Researcher: The target is the UPF0342 protein STH1710 from Bacillota, possibly one domain of it: MYDHAHSLARALKESQEYKSFQAAREKIKGKPAAEQMIADFHKRQMELQAEVLQGKELTQEQKEGLERLYNVLIQDLDIRDYLMAEQRLGTLLSDVYKIIGEAVDVDLPFTK

The starting binder is this nanobody: EVQLVESGGGLVQAGGSLRLSCVASGITEILLGMAWYRQPPGNERDWVATIMFSLEDQADSVKGRFTVSRDNAKNTLYLQMNSLEPEDTATYYCWDQLYQIWGQGTLVTVSS

Computed backbone of the complex, before any changes:
Amino acid sequence: MYDHAHSLARALKESQEYKSFQAAREKIKGKPAAEQMIADFHKRQMELQAEVLQGKELTQEQKEGLERLYNVLIQDLDIRDYLMAEQRLGTLLSDVYKIIGEAVDVDLPFTK
Amino acid sequence: EVQLVESGGGLVQAGGSLRLSCVASGITEILLGMAWYRQPPGNERDWVATIMFSLEDQADSVKGRFTVSRDNAKNTLYLQMNSLEPEDTATYYCWDQLYQIWGQGTLVTVSS
């Protein structure tokens, strides 16, 4: 079991998705303003995501507010690259978790 | 029930163009990013393009040839594929980050 888990971890670390995310994260490192803006966006995104997944409809103001925050963020090219790389890595991880969850017939975190 | 349905695939000559569509049904809002991936015959799924609000990016292998876009009013993601090459032959999949779901795929075959 653990040999296979280490092989998976190694494959993830060697992936283009992880390498791109690491490169983007290094550009953000040590920029407190950028880190704070990303954190604020993620907090708001998570709040709205939770409402949608509970079956609630978002108001137009909620949707426009998130988009306005996003448009401010991507004016910084390092933040732009970070968010794009983060999305790609998130998709890879979601796929891996879904494969595991389906194999053992259990709902894992971040697979829904 | 949330579903993604791809369409627009088919057989096309090298140098030709296709426009793929991905219609999201059962979704009241596309809140997070959406993406196109492709799986060439006998190979793993590869990232093609991502759109997140107004921000879009493409894999280096398709830059300048493929354009991702989204019509939020129709809950539809598009992939415009120009200057197609035989290496672009693959099943193309739509991905939604919020629901972490894939569509069924649409086959694109590029003949020389």

Numbering is sequential along each chain, not by an antibody scheme. How does the nanobody sit?

Modeller: It lies mainly against helices. In CDR1, Glu29 forms a salt bridge with target Lys63, and Leu31 meets a cluster of leucines. CDR2 covers the area around target Tyr70 and Met84, CDR3 reaches target Val52 and Leu53, and framework aromatics gather around target Thr91. All structures and outcomes here are computational estimates, not measurements.

Researcher: What does Tyr99 to Glu do in CDR3?

Modeller: Predicted affinity is lower. The tyrosine rests against target Leu53, whereas glutamate only grazes Leu53 and Val52. A charged group probably suits this nonpolar patch poorly. The starting design remains the template, the best so far and the basis for each substitution.

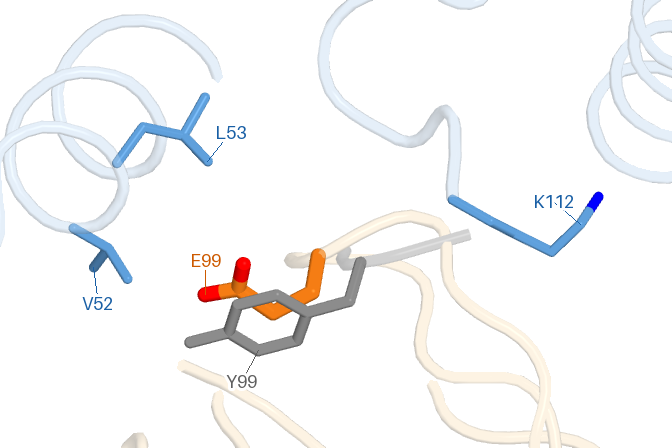
Tyr99 to Glu, with the old side chain gray, the new one orange, and target Val52, Leu53 and Lys112 blue. These views use one predicted model apiece and draw its polar contacts as dashes; some don't hold up in repeat predictions, and the text doesn't count them.

Researcher: And Asp57 to Ser in CDR2?

Modeller: The mutant ranks about level with the template and is not kept. Both side chains merely brush target Met84, so there seems little to lose.

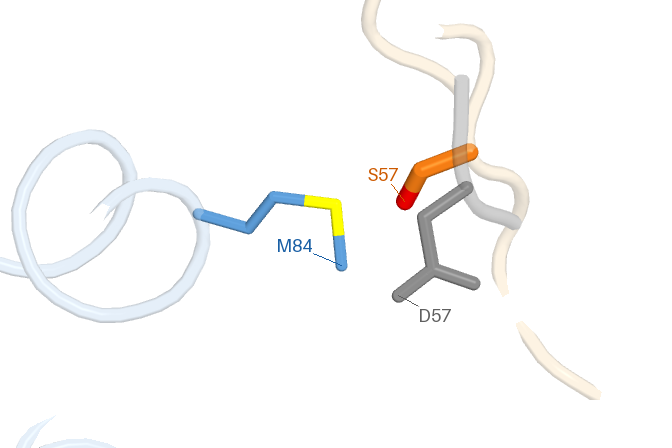
Asp57 to Ser beside target Met84.

Researcher: What about Asp57 to Glu?

Modeller: The predicted effect is roughly neutral, so aspartate stays. The longer side chain contacts target Met84 more fully and forms a salt bridge with Arg80. The cost of desolvating and ordering it may cancel that gain.

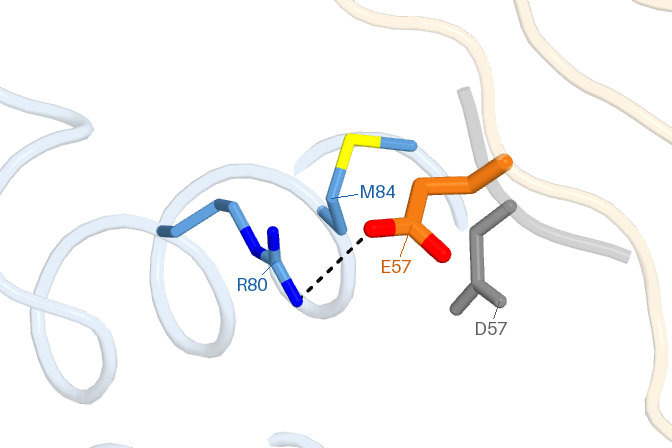
Asp57 to Glu with target Arg80 and Met84.

Researcher: How does Thr50 to Phe fare in CDR2?

Modeller: It underperforms in silico. Threonine touches target Met84 and hydrogen-bonds to Gln87, while the ring only leans on Gln87. CDR1 gains contacts, but binder Trp102 loses target Thr91, suggesting that the extra bulk shifts the nanobody.

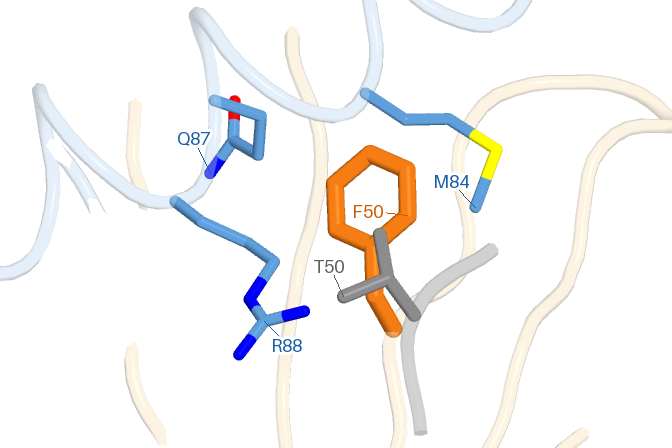
Thr50 to Phe near target Met84, Gln87 and Arg88.

Researcher: What happens with Asp57 to Gln?

Modeller: Predicted affinity is essentially unchanged, and the template stands. Glutamine settles against target Met84 more closely than aspartate does, but binder Leu98 loses target Val52, possibly an even trade.

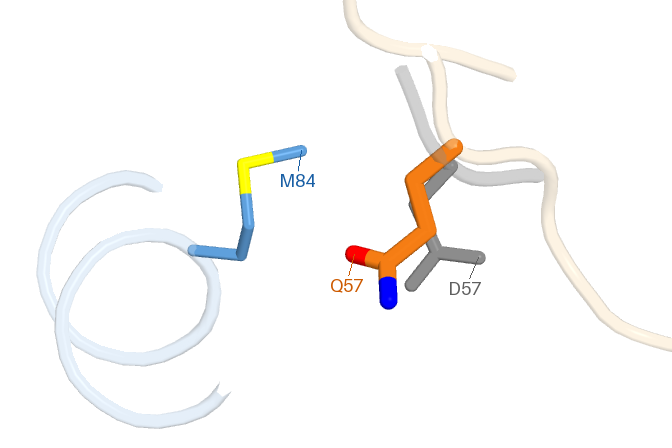
Asp57 to Gln next to target Met84.

Researcher: And Leu98 to Tyr in CDR3?

Modeller: This mutant ranks lower. Leucine contacts target Gln49 and Val52. Tyrosine keeps Gln49 and hydrogen-bonds to its backbone but gives up Val52, while binder Tyr37 gains a hydrogen bond to target Thr91. The new bonds apparently cannot compensate for a poorer fit.

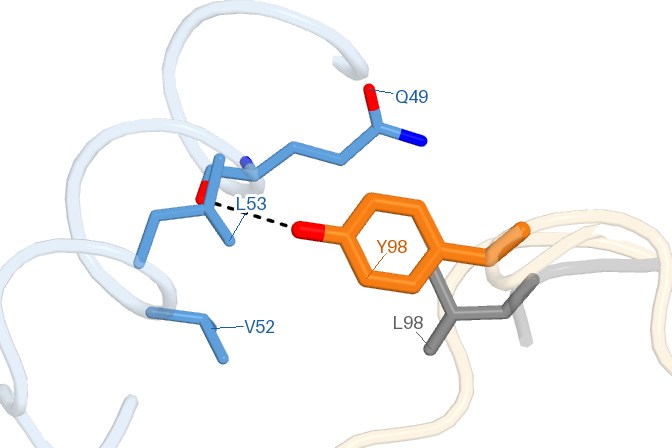
Leu98 to Tyr with target Gln49, Val52 and Leu53.

Researcher: What does Met52 to Arg do in CDR2?

Modeller: It is predicted to stabilize the complex, and the mutant becomes the template. Methionine lies against target Tyr70 and Gln87, its backbone hydrogen-bonded to Tyr70. Arginine loses that bond and the Gln87 contact, but stays against Tyr70, reaches target Phe41 and hydrogen-bonds to Gln45. Binder Asp57 also closes on target Met84. A long aliphatic stem with a polar tip probably suits this mix of rings and an amide.

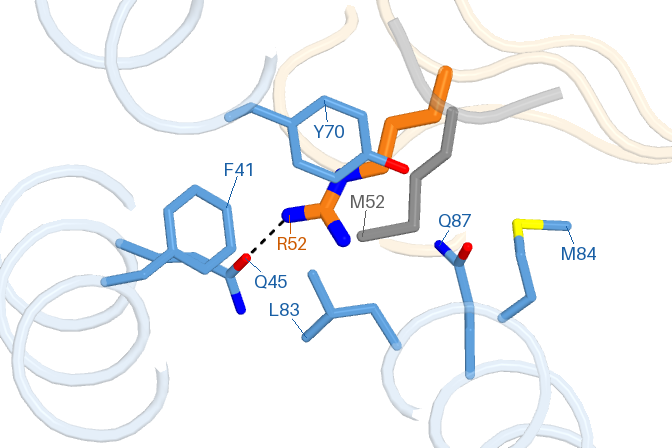
Met52 to Arg among target Phe41, Gln45, Tyr70 and Gln87.

Researcher: How about Leu98 to Phe?

Modeller: Predicted affinity is far lower. In the current template, leucine touches target Gln49, Val52 and Leu53, and phenylalanine loses Leu53. That hardly explains so large a drop, though together with the tyrosine mutant it suggests that a branched chain fits better than a ring.

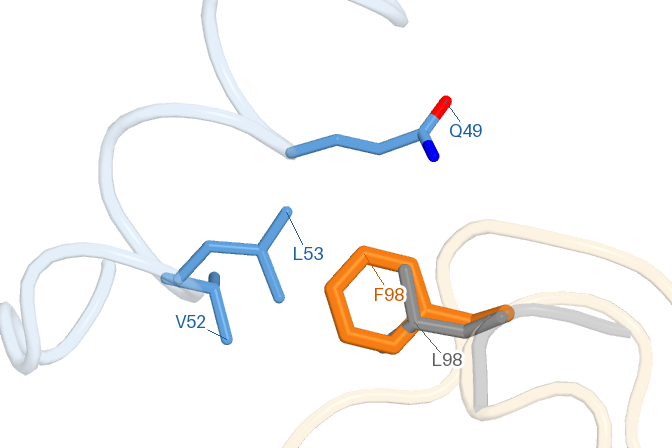
Leu98 to Phe beside target Gln49, Val52 and Leu53.

Researcher: And Thr28 to Ser in CDR1?

Modeller: The predicted effect is negative. Neither residue touches the target consistently, so the contacts offer no explanation. Threonine's branching might help shape the loop.

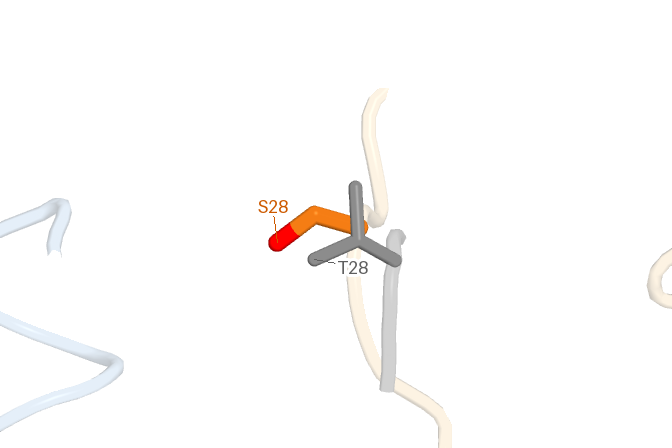
Thr28 to Ser, with no target residue close enough to draw.

Researcher: What comes of Phe53 to Ala in CDR2?

Modeller: It ranks far below the template. The ring spans target Leu66, Glu67 and Tyr70, a helical surface that a methyl group presumably cannot cover. The mutant cannot be placed reliably, so its contacts are unknown.

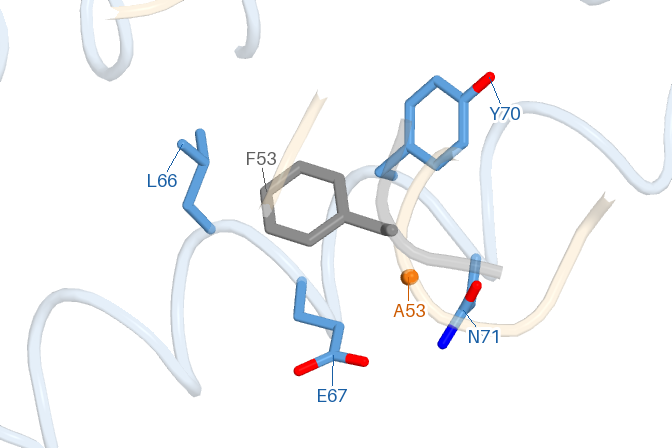
Phe53 to Ala with target Leu66, Glu67, Tyr70 and Asn71.

Researcher: What about Leu32 to Thr in CDR1?

Modeller: This substitution is predicted to destabilize the complex. Leucine sits against target Gln45, and its backbone hydrogen-bonds to Gln87. Threonine exchanges both for contact with target Gln49, perhaps because its shorter, beta-branched side chain repositions the loop.

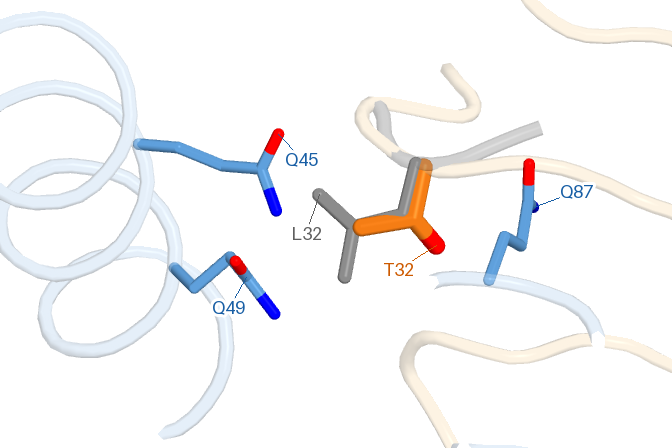
Leu32 to Thr near target Gln45, Gln49 and Gln87.

Researcher: And Phe53 to Thr?

Modeller: It underperforms badly in silico, and its position on the target is uncertain. As with alanine, a small side chain seems unable to replace the ring across target Leu66, Glu67 and Tyr70.

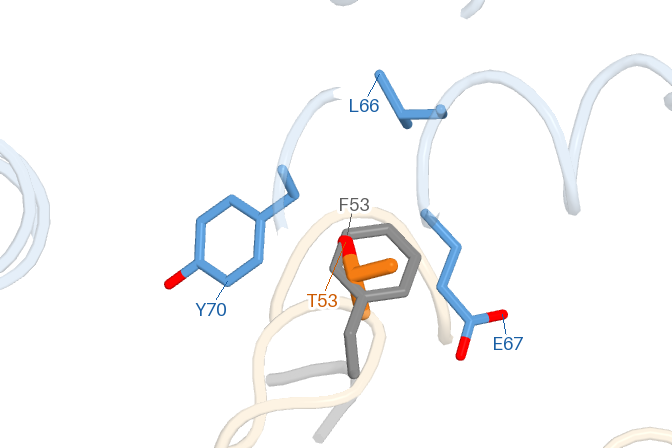
Phe53 to Thr beside target Leu66, Glu67 and Tyr70.

Researcher: How does Gln100 to Phe do in CDR3?

Modeller: The mutant ranks lower. Either residue hydrogen-bonds through its backbone to target Lys98. The ring adds contact with target Phe110, and binder Tyr37 gains a hydrogen bond to target Thr91, so the contacts leave the decline unexplained.

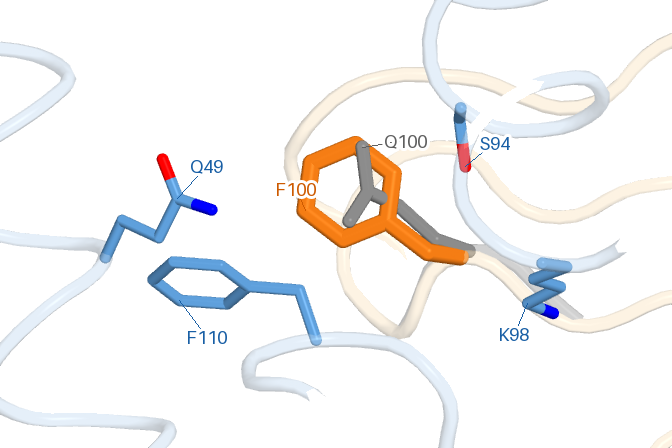
Gln100 to Phe with target Gln49, Ser94, Lys98 and Phe110.

Researcher: What happens with Leu55 to Tyr in CDR2?

Modeller: Predicted affinity is higher, so Tyr55 joins Arg52 in the template. Tyrosine keeps leucine's contacts with target Ile74, Arg80 and Met84, though not Tyr70. Binder Gln97 gains a hydrogen bond to the backbone of target Gln87, while binder Ser54 loses its bond to target Asn71 and binder Asp57 eases off target Met84. The broad ring may cover this patch better, or the benefit may come from the rearrangement.

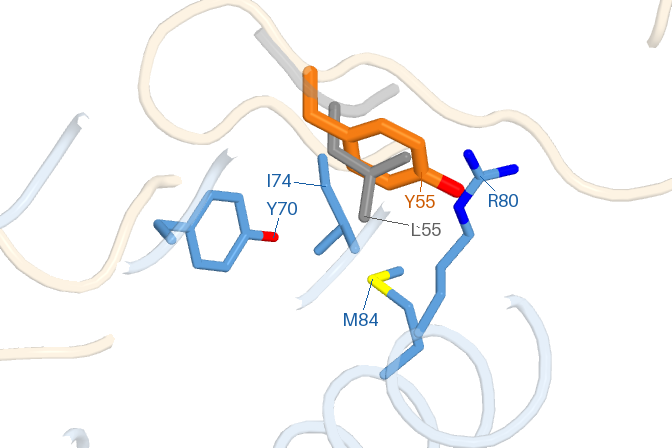
Leu55 to Tyr among target Tyr70, Ile74, Arg80 and Met84.

Researcher: And Glu29 to Thr in CDR1?

Modeller: The predicted effect is strongly negative. Glutamate runs along target Val52 and Leu58 and pairs with Lys63. Threonine scarcely reaches that lysine, and binder Gln97 loses its bond to the target backbone. Both charge and length probably matter, though this mutant cannot separate them.

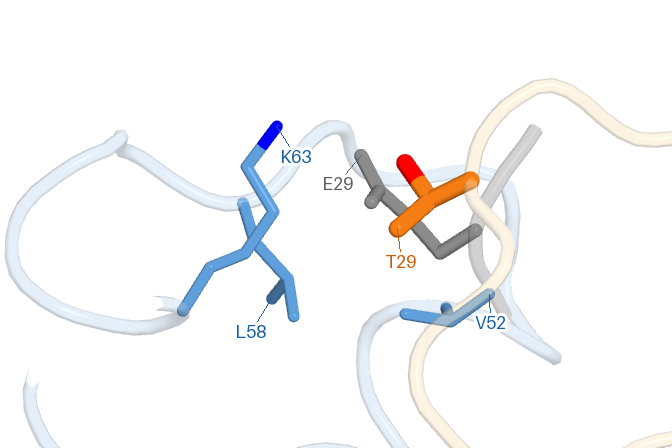
Glu29 to Thr with target Val52, Leu58 and Lys63.

Researcher: What does Leu31 to Glu do in the same loop?

Modeller: It lowers predicted affinity. Leucine nestles among target Leu48, Leu58 and Leu66, while glutamate abandons them for a salt bridge with Lys63. Neighbouring contacts rearrange, with binder Leu32 trading target Gln45 and Gln87 for Leu66. An ion pair seems a poor replacement for hydrophobic burial here.

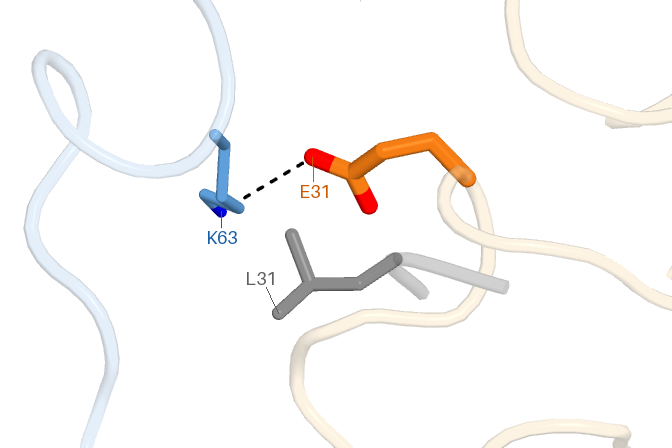
Leu31 to Glu near target Lys63, with the old binder laid onto the new pose.

Researcher: How about Asp57 to Tyr?

Modeller: It performs much like the template in silico and is not adopted. Where aspartate skims target Met84, tyrosine lies against Arg80 and Met84 and hydrogen-bonds to Tyr70. However, binder Tyr55 leaves target Arg80 and Met84 for Tyr70 and Asn71, so the two rings may compete for one surface.

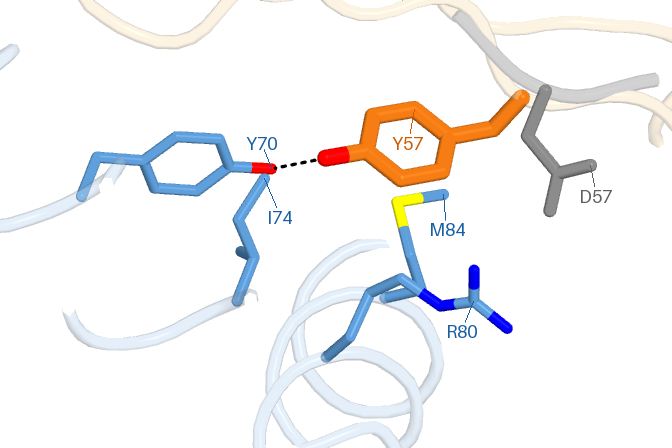
Asp57 to Tyr with target Tyr70, Ile74, Arg80 and Met84.

Researcher: And Gln97 to Asp in CDR3?

Modeller: The ranking barely moves, so glutamine stays. It hydrogen-bonds to target Thr91 and the backbone of Gln87. Aspartate loses Thr91 but still touches and hydrogen-bonds to Gln87, which may be enough.

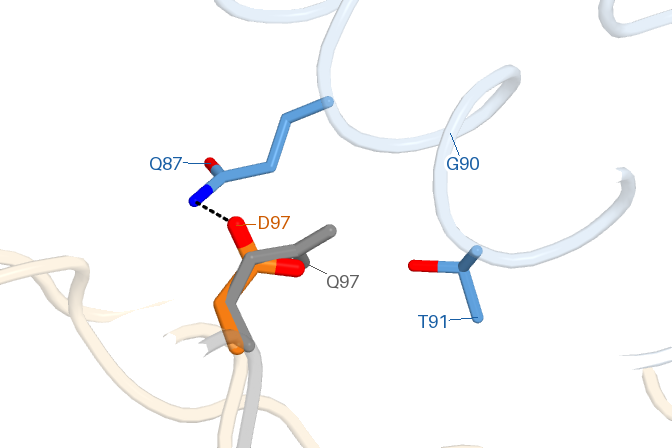
Gln97 to Asp near target Gln87, Gly90 and Thr91.

Researcher: Which design is best overall?

Modeller: The one carrying Met52 to Arg and Leu55 to Tyr ranks far higher than the start, with a confidently predicted interface. Its sequence is: EVQLVESGGGLVQAGGSLRLSCVASGITEILLGMAWYRQPPGNERDWVATIRFSYEDQADSVKGRFTVSRDNAKNTLYLQMNSLEPEDTATYYCWDQLYQIWGQGTLVTVSS

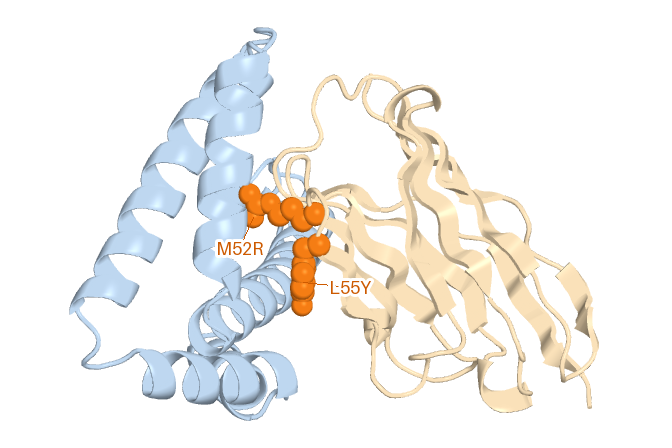
The final complex, with the target pale blue, the binder pale orange, and binder Arg52 and Tyr55 as orange spheres.

Researcher: What does this target want from a binder?

Modeller: The predictions favor well-fitted nonpolar contacts supported by polar ones. In CDR2, that means an aromatic Phe53 across target Leu66 and Tyr70, a long Arg52 reaching target Phe41 and Gln45, and Tyr55 over target Ile74, Arg80 and Met84. In CDR1, they favor acidic Glu29 beside target Lys63, Leu31 in the leucine cluster, and Leu32 against target Gln45. In CDR3, branched Leu98 and aromatic Tyr99 cover the patch around target Leu53.

They disfavor small residues at binder position 53, threonine at 29 or 32, glutamate at 31 or 99, and rings at 50, 98 or 100. Position 57 tolerates varied side chains without gain, so an added hydrogen bond or salt bridge does not by itself raise predicted affinity.